The binder covers a surface of ribosomal protein uL11 that runs from a β-sheet, across a short connecting loop, to a neighbouring group of helices. The binder is a largely helical minibinder of 78 residues. All structures and binding effects described here are computed predictions, not measurements.

Target sequence: MPPKFNPNEIKVVYLRCTGGEVGAMSALAPKIGPLGLSPKKVGDDIAKATGDWKGLRITVKLTIQNRQAQIEVVPSASALIIKALKEPPRDRKKQKNIKHSAPGNITFDEIVNIAGQMRHRSLARELSGTIKEILGTAQSVGCNVDGRHPHDIIDDINSGALECPAS

Starting binder: GRKEIVLSFLESIGKFIEDEDEEDIDFFYSKINEIANSEDSGKIDESIFEEMGDRYAKINPYFSYRKEDFLELYKLLQ

Computed backbone of the complex, before any changes:
């Protein structure tokens, strides 16, 4: 156990992992062993905390204090969109087999929900700015929104033809 | 504090860099970890933020994160 840290001091470590998987000890041990944590225990805890993200590359944030680690999943915009694509929408009457479409498809309401989850840490001044950032991510992932190309949705927002929720 | 505010914005930027390969994503978070674990924010070199700006800034009508934004985060950290 390394003796040179103050246990009351808060340390933060960001790690990339695959959700639901126990990471390699060779990657974990150098980053967390000197902080007084068991790499095996932390790796098991990360796998448990990321179970909802199974198979997706995600970032976790460890907040370490008093020889304890709080684990927070930091989902990327891409991860949130991909997760939305994998869960079949209930009562999405216009979506029949979205997994068979060359591009995936989600609803604009889902885009707004994702933007709301991310807004407090966005540099955008307004929710519409955050929504446009998420639509840009959907374009990069190859995902349509309400059956339309994300760029067309962005154009409607910019022209005022589509009104975004405030907040 | 100022460090937590800067880290919060960098975390937000990290949510949008998934077009990069894992090596570039790992590099981004290695720099965030360097900032987060620094005992003296004044010793953090501006070049870290310049390099993040060079690698990850995207200038288009749909992306909010430009090179200037990374330099503003450096100034806030100081």
């Amino acid at each position: 156990m390394p003796p040179k840290f103050n246990p009351n001091e808060i340390k933060v470590v960001y790690l990339r992992c695959t959700g639901g998987e126990v990471g390699a000890m060779s990657a974990l041990a150098p980053k967390i062993g000197p902080l007084g944590l068991s790499p095996k225990k932390v790796g098991d805890d990360i796998a448990k905390a990321t179970g909802d993200w199974k198979g997706l590359r995600i970032t976790v944030k460890l907040t370490i204090q008093n020889r304890q680690a709080q684990i927070e999943v930091v989902p990327s915009a891409s991860a949130l969109i991909i997760k939305a694509l994998k869960e079949p929408p209930r009562d999405r009457k216009k979506q029949k087999n979205i997994k068979h479409s060359a591009p995936g498809n989600i609803t604009f309401d889902e885009i707004v929900n994702i933007a709301g989850q991310m807004r407090h840490r966005s540099l955008a001044r307004e929710l519409s700015g955050t929504i446009k950032e998420i639509l840009g991510t959907a374009q990069s992932v190859g995902c349509n929104v309400d059956g339309r190309h994300p760029h067309d949705i962005i154009d409607d927002i910019n022209s005022g033809a589509l009104e975004c929720p405030a907040s | 504090g100022r460090k937590e505010i800067v880290l919060s914005f960098l975390e937000s930027i990290g949510k949008f860099i998934e077009d990069e390969d894992e090596e570039d994503i790992d590099f981004f978070y290695s720099k965030i970890n360097e900032i987060a674990n620094s005992e003296d924010s004044g010793k953090i070199d501006e070049s870290i933020f310049e390099e993040m700006g060079d690698r990850y800034a995207k200038i288009n009508p749909y992306f909010s994160y430009r090179k200037e934004d990374f330099l503003e985060l450096y100034k806030l950290l100081q």

Each variant is built on, and compared with, the best design so far, called the template. Substitutions always refer to the binder, and uL11 residues are marked as the target's.

## Variant 1: positions 29 and 65

What happens when Y29N+Y65K replaces two tyrosines, in helix 2 and a loop?

Result: Computed binding goes down, and the starting design remains the template. Y29 lies across target Y14, R16 and T59 on the sheet, whereas the smaller asparagine reaches only Y14. Y65 rests against target L123, but lysine loses that contact and brings its positive charge near target R125. The binder also shifts position. Lost aromatic surface and charge repulsion could both contribute.

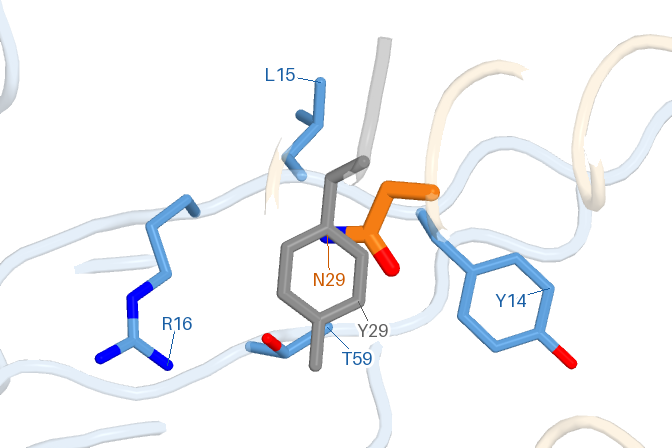
Y29N beside target Y14, R16 and T59, with the old side chain gray, the new one orange and target residues blue. The close-ups each come from a single predicted structure, whose polar contacts are dashed; some don't hold up in repeat predictions, and the text doesn't count them.

## Variant 2: positions 12 and 15

How does helix 1 respond to S12T+K15Q?

Result: The variant is a better predicted binder and becomes the template. Residue 12 trades a hydrogen bond to the target R121 backbone for contact with target S122. Q15 keeps the lysine's contacts with target V74 and M118 and its backbone-to-backbone bond with target A77. It also adds a hydrogen bond to the target P75 backbone. That suits an amide and may explain the gain, though T12 could share the credit.

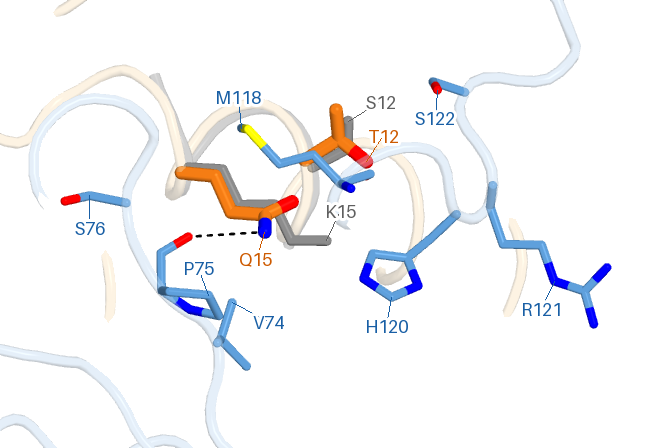
S12T+K15Q with target V74, P75, M118, R121 and S122.

## Variant 3: positions 11 and 22

What follows from E11Y+E22M, which neutralises a glutamate in each of the first two helices?

Result: The predicted effect is strongly negative, and no reliable bound structure emerges. In the template, E11 hydrogen-bonds to target Y14 and forms a salt bridge with target K61, while E22 pairs with target R16 and R57. Uncharged replacements cannot form these salt bridges, a likely reason for the decline.

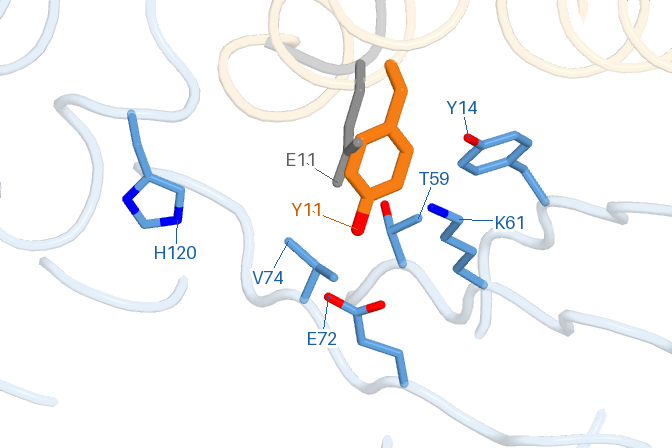
E11Y among target Y14, K61, E72 and V74.

## Variant 4: positions 11 and 69

And how does E11I+D69E, in helices 1 and 4, fare?

Result: Computed binding goes down sharply. Isoleucine still touches target Y14 but offers neither the hydrogen bond nor the salt bridge to target K61. Residue 69 has no lasting target contact before or after, so suspicion falls on position 11. Glutamate's polar bonds appear to outweigh its closeness to the like-charged target E72.

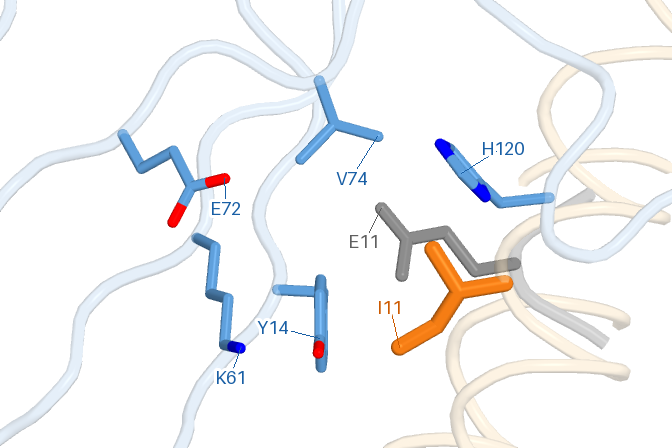
E11I with target Y14, K61, E72 and V74.

## Variant 5: positions 62 and 65

What does Y62L+Y65D do to the loop before helix 4?

Result: This is a poorer predicted binder. Y62 leans on target I154, while leucine only grazes target G136, Q139 and H151. Y65's faint contact with target S122 disappears with aspartate. Binder R66 gains a salt bridge to target E133, but that apparently cannot offset the loss of the rings and of several contacts elsewhere.

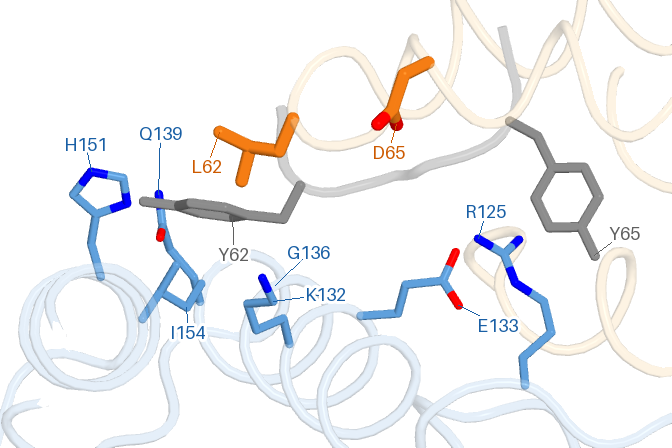
Y62L+Y65D near target E133, G136, Q139, H151 and I154.

## Variant 6: positions 22 and 29

Where does E22Y+Y29V, both in helix 2, take the design?

Result: Predicted binding falls steeply, and the binder cannot be placed with confidence. Tyrosine lacks E22's charge for target R16 and R57, and valine is probably too short to cover target Y14, R16 and T59 as Y29 does. Either loss could be responsible.

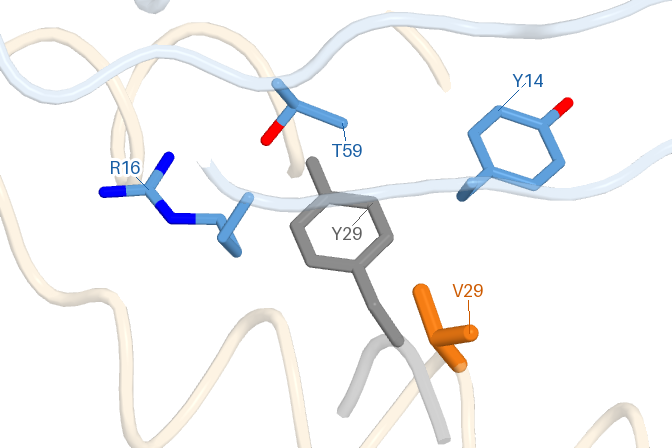
Y29V, laid onto the template's pose, with target Y14, R16 and T59.

## Variant 7: positions 18 and 33

What comes of E18Q+N33Q, which puts glutamines in the first loop and helix 2?

Result: Computed binding goes up, making this the new template. Q33 preserves the asparagine's hydrogen bond to the target Y14 backbone and its contacts with target V13 and Y14, and extends to target V12. E18 has no stable partner in the previous template, while Q18 brushes target S78, T137, S140 and V141. A longer amide fitting along the strand is a plausible explanation, but it is not tested alone.

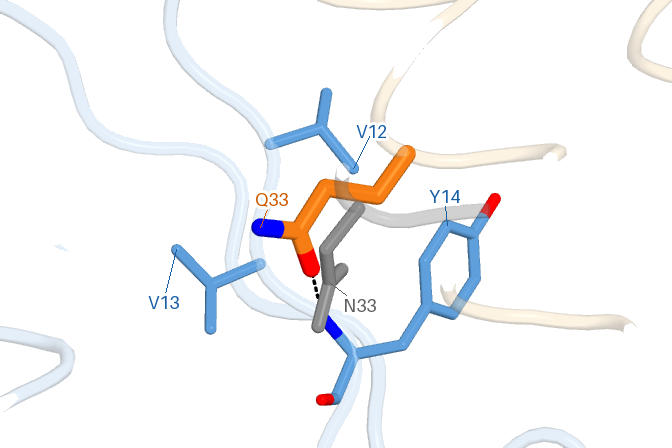
N33Q along target V12, V13 and Y14.

## Variant 8: positions 37 and 62

What is the effect of N37D+Y62F, two small chemical changes in helix 2 and the later loop?

Result: The predicted effect is negative. N37 touches target K11 and hydrogen-bonds to the target V12 backbone, whereas aspartate, whose side chain cannot donate such a bond, hardly reaches V12. Without its hydroxyl, F62 loses the hydrogen bond to target H151 and most of the contact around target G136 and I154. Binder Q33 also loses packing along the strand.

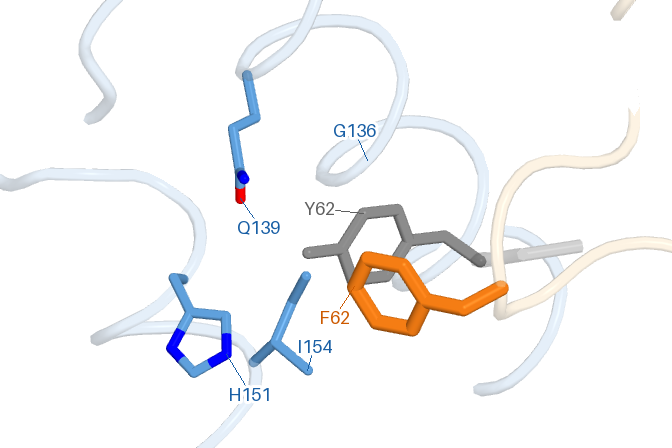
Y62F with target G136, H151 and I154.

## Variant 9: positions 33 and 60

How do the new charges of Q33E+N60K, in helix 2 and the later loop, play out?

Result: The variant is a poorer predicted binder. E33 retains a hydrogen bond to the target Y14 backbone and gains a salt bridge with target K31, but leaves target V12. K60 loses the asparagine's light touch on target G136. The binder settles differently, and its D19 no longer pairs with target R16, so the new salt bridge may come at the expense of the existing fit.

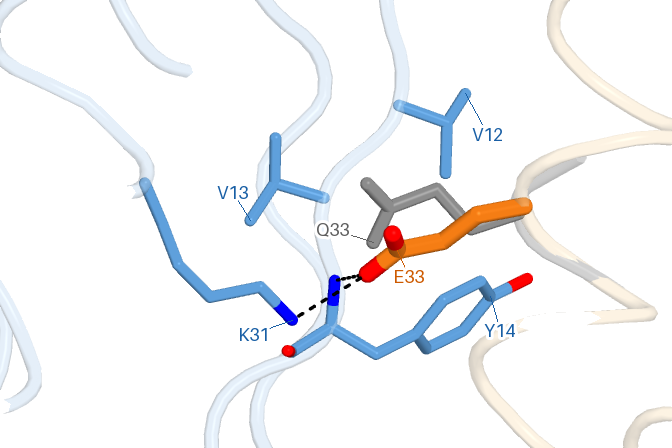
Q33E with target V12, V13, Y14 and K31.

## Variant 10: positions 9, 60 and 75

What about F9K+N60R+K75R, spread over helix 1, the later loop and helix 4?

Result: Computed binding goes up, and all three substitutions enter the template. F9 lies against target R121, S122 and L123, whereas lysine just skims S122. R60 lightly touches target T137 instead of G136, and residue 75 stays off the interface. Binder S8 gains a hydrogen bond to target R121, but Y62 loses its hold on target H151. These contacts do not readily explain the gain.

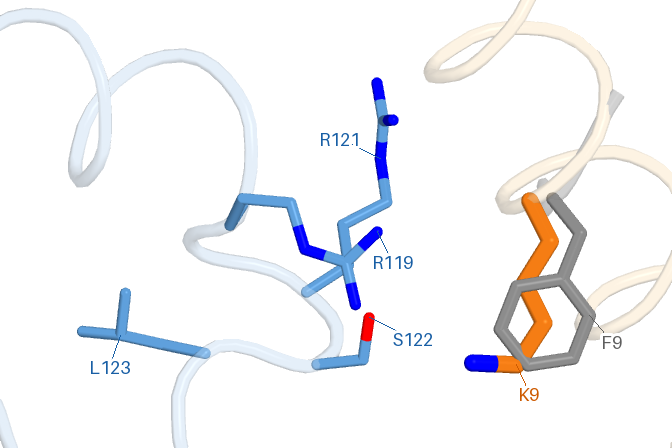
F9K beside target R121, S122 and L123.

## Variant 11: positions 13 and 20

Does I13L+E20K, in helix 1 and the following loop, make a difference?

Result: Computed binding is about level, so the template stays. L13 reaches target L123, which isoleucine does not, while binder S8 loses its hydrogen bond to target R121. These changes may cancel. Residue 20 has no persistent partner with either charge.

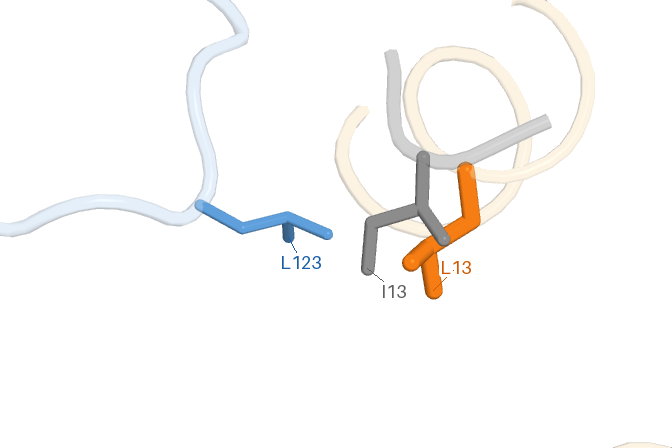
I13L next to target L123.

## Variant 12: positions 16, 17 and 60

What does F16H+I17A+R60E bring to the end of helix 1 and the loops?

Result: This is a much poorer predicted binder. F16 nestles among target A77, M118, E133 and I134. Histidine hydrogen-bonds to E133 but loses A77 and I134. Residue 17 is marginal in both forms, and E60 gives up a faint contact with target T137. The likeliest cause is a polar ring in a mostly hydrophobic site, though the other substitutions cannot be excluded.

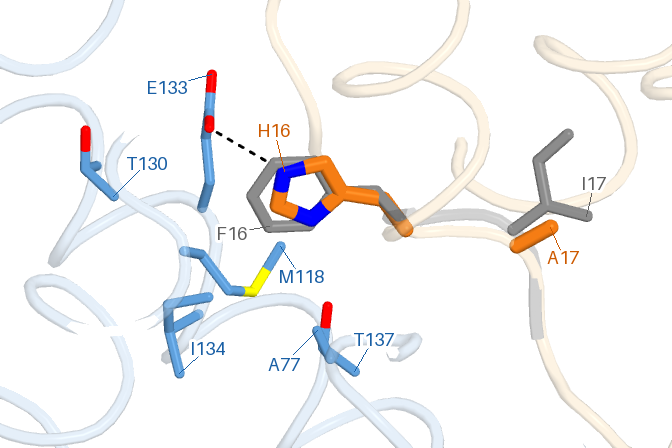
F16H+I17A with target A77, M118, E133 and I134.

## Variant 13: positions 8 and 13

How does S8R+I13L in helix 1 compare with the template?

Result: The predicted effect is roughly neutral, and the template is kept. R8 gives up serine's hydrogen bond to target R121 and lies against the like-charged target R119. Binder T12 gains a hydrogen bond to the target M118 backbone, perhaps compensating. L13 makes no lasting contact here, so its reach to target L123 seems unreliable.

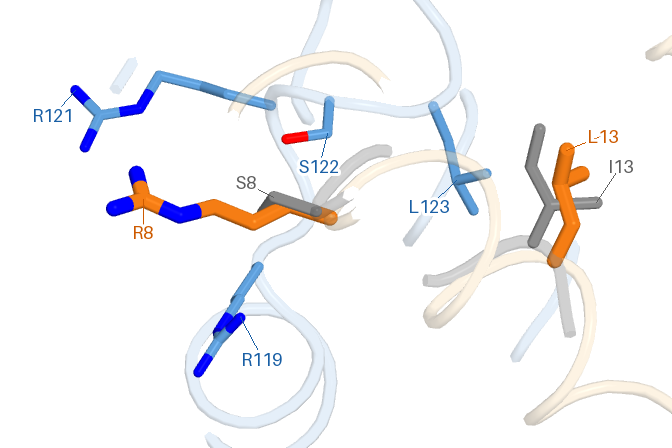
S8R+I13L with target R119, R121 and L123.

## Variant 14: positions 65 and 74

What happens when Y65F+Y74W exchanges aromatic rings in the later loop and helix 4?

Result: Computed binding goes down. F65 keeps contact with target E133, adds a backbone hydrogen bond to it and reaches target L123, while residue 74 remains away from the target. The local contacts do not explain the decline. Losses elsewhere might: binder D19 parts from target R16 and S76, and binder S8 from target R121.

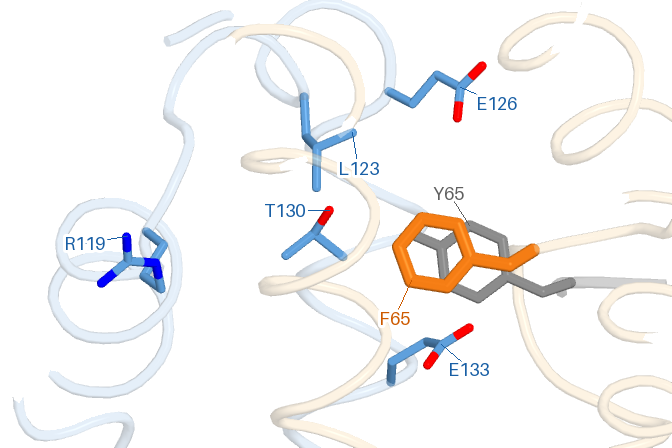
Y65F with target L123 and E133.

## Variant 15: positions 15, 29 and 66

How does Q15F+Y29K+R66Y, in helices 1 and 2 and the later loop, turn out?

Result: The predicted effect is heavily negative, with no trustworthy binding arrangement. Phenylalanine cannot make Q15's hydrogen bond to the target P75 backbone. Lysine replaces the ring covering target Y14 and T59 with a positive charge on an already basic sheet. R66 has no regular partner in the template, making the other two positions the likelier causes.

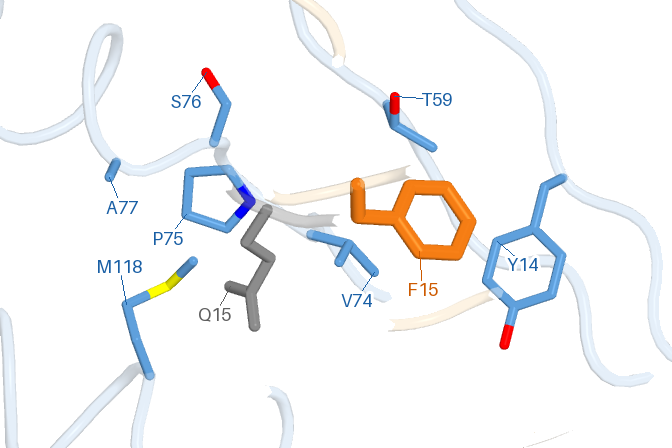
Q15F with target V74, P75, A77 and M118.

## What the predictions favor

The best design overall is variant 10, carrying F9K+S12T+K15Q+E18Q+N33Q+N60R+K75R. It is a far better predicted binder than the start, and its interface is modelled with confidence.

Final binder: GRKEIVLSKLETIGQFIQDEDEEDIDFFYSKIQEIANSEDSGKIDESIFEEMGDRYAKIRPYFSYRKEDFLELYRLLQ

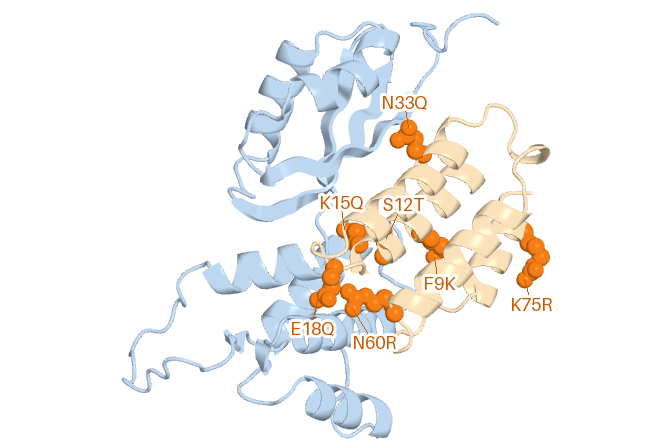
The final complex, with the target pale blue, the binder pale orange and side chains that differ from the start as orange spheres.

Because substitutions always come in groups, preferences at single positions are inferences. The predictions favor acidic side chains facing the target's basic residues: binder E11 toward target K61 and R121, and binder D19 and E22 toward target R16, with E22 also reaching R57. They favor aromatic rings at binder F16, in the hydrophobic site between target A77, M118 and I134, and at binder Y29, over target Y14 and T59. Neutral amides suit the exposed target backbone, with binder Q15 bonding to P75, Q33 to Y14 and N37 to V12. The binder loop at 63 to 65 adds contact with target E133, and the tyrosines at 62 and 65 are best left in place.

The changes to avoid are removing the charge at binder 11 or 22, making 16 polar, replacing the ring at 29, and turning the amides at 33 or 37 into acids. Binder positions 8, 13 and 20 appear more tolerant.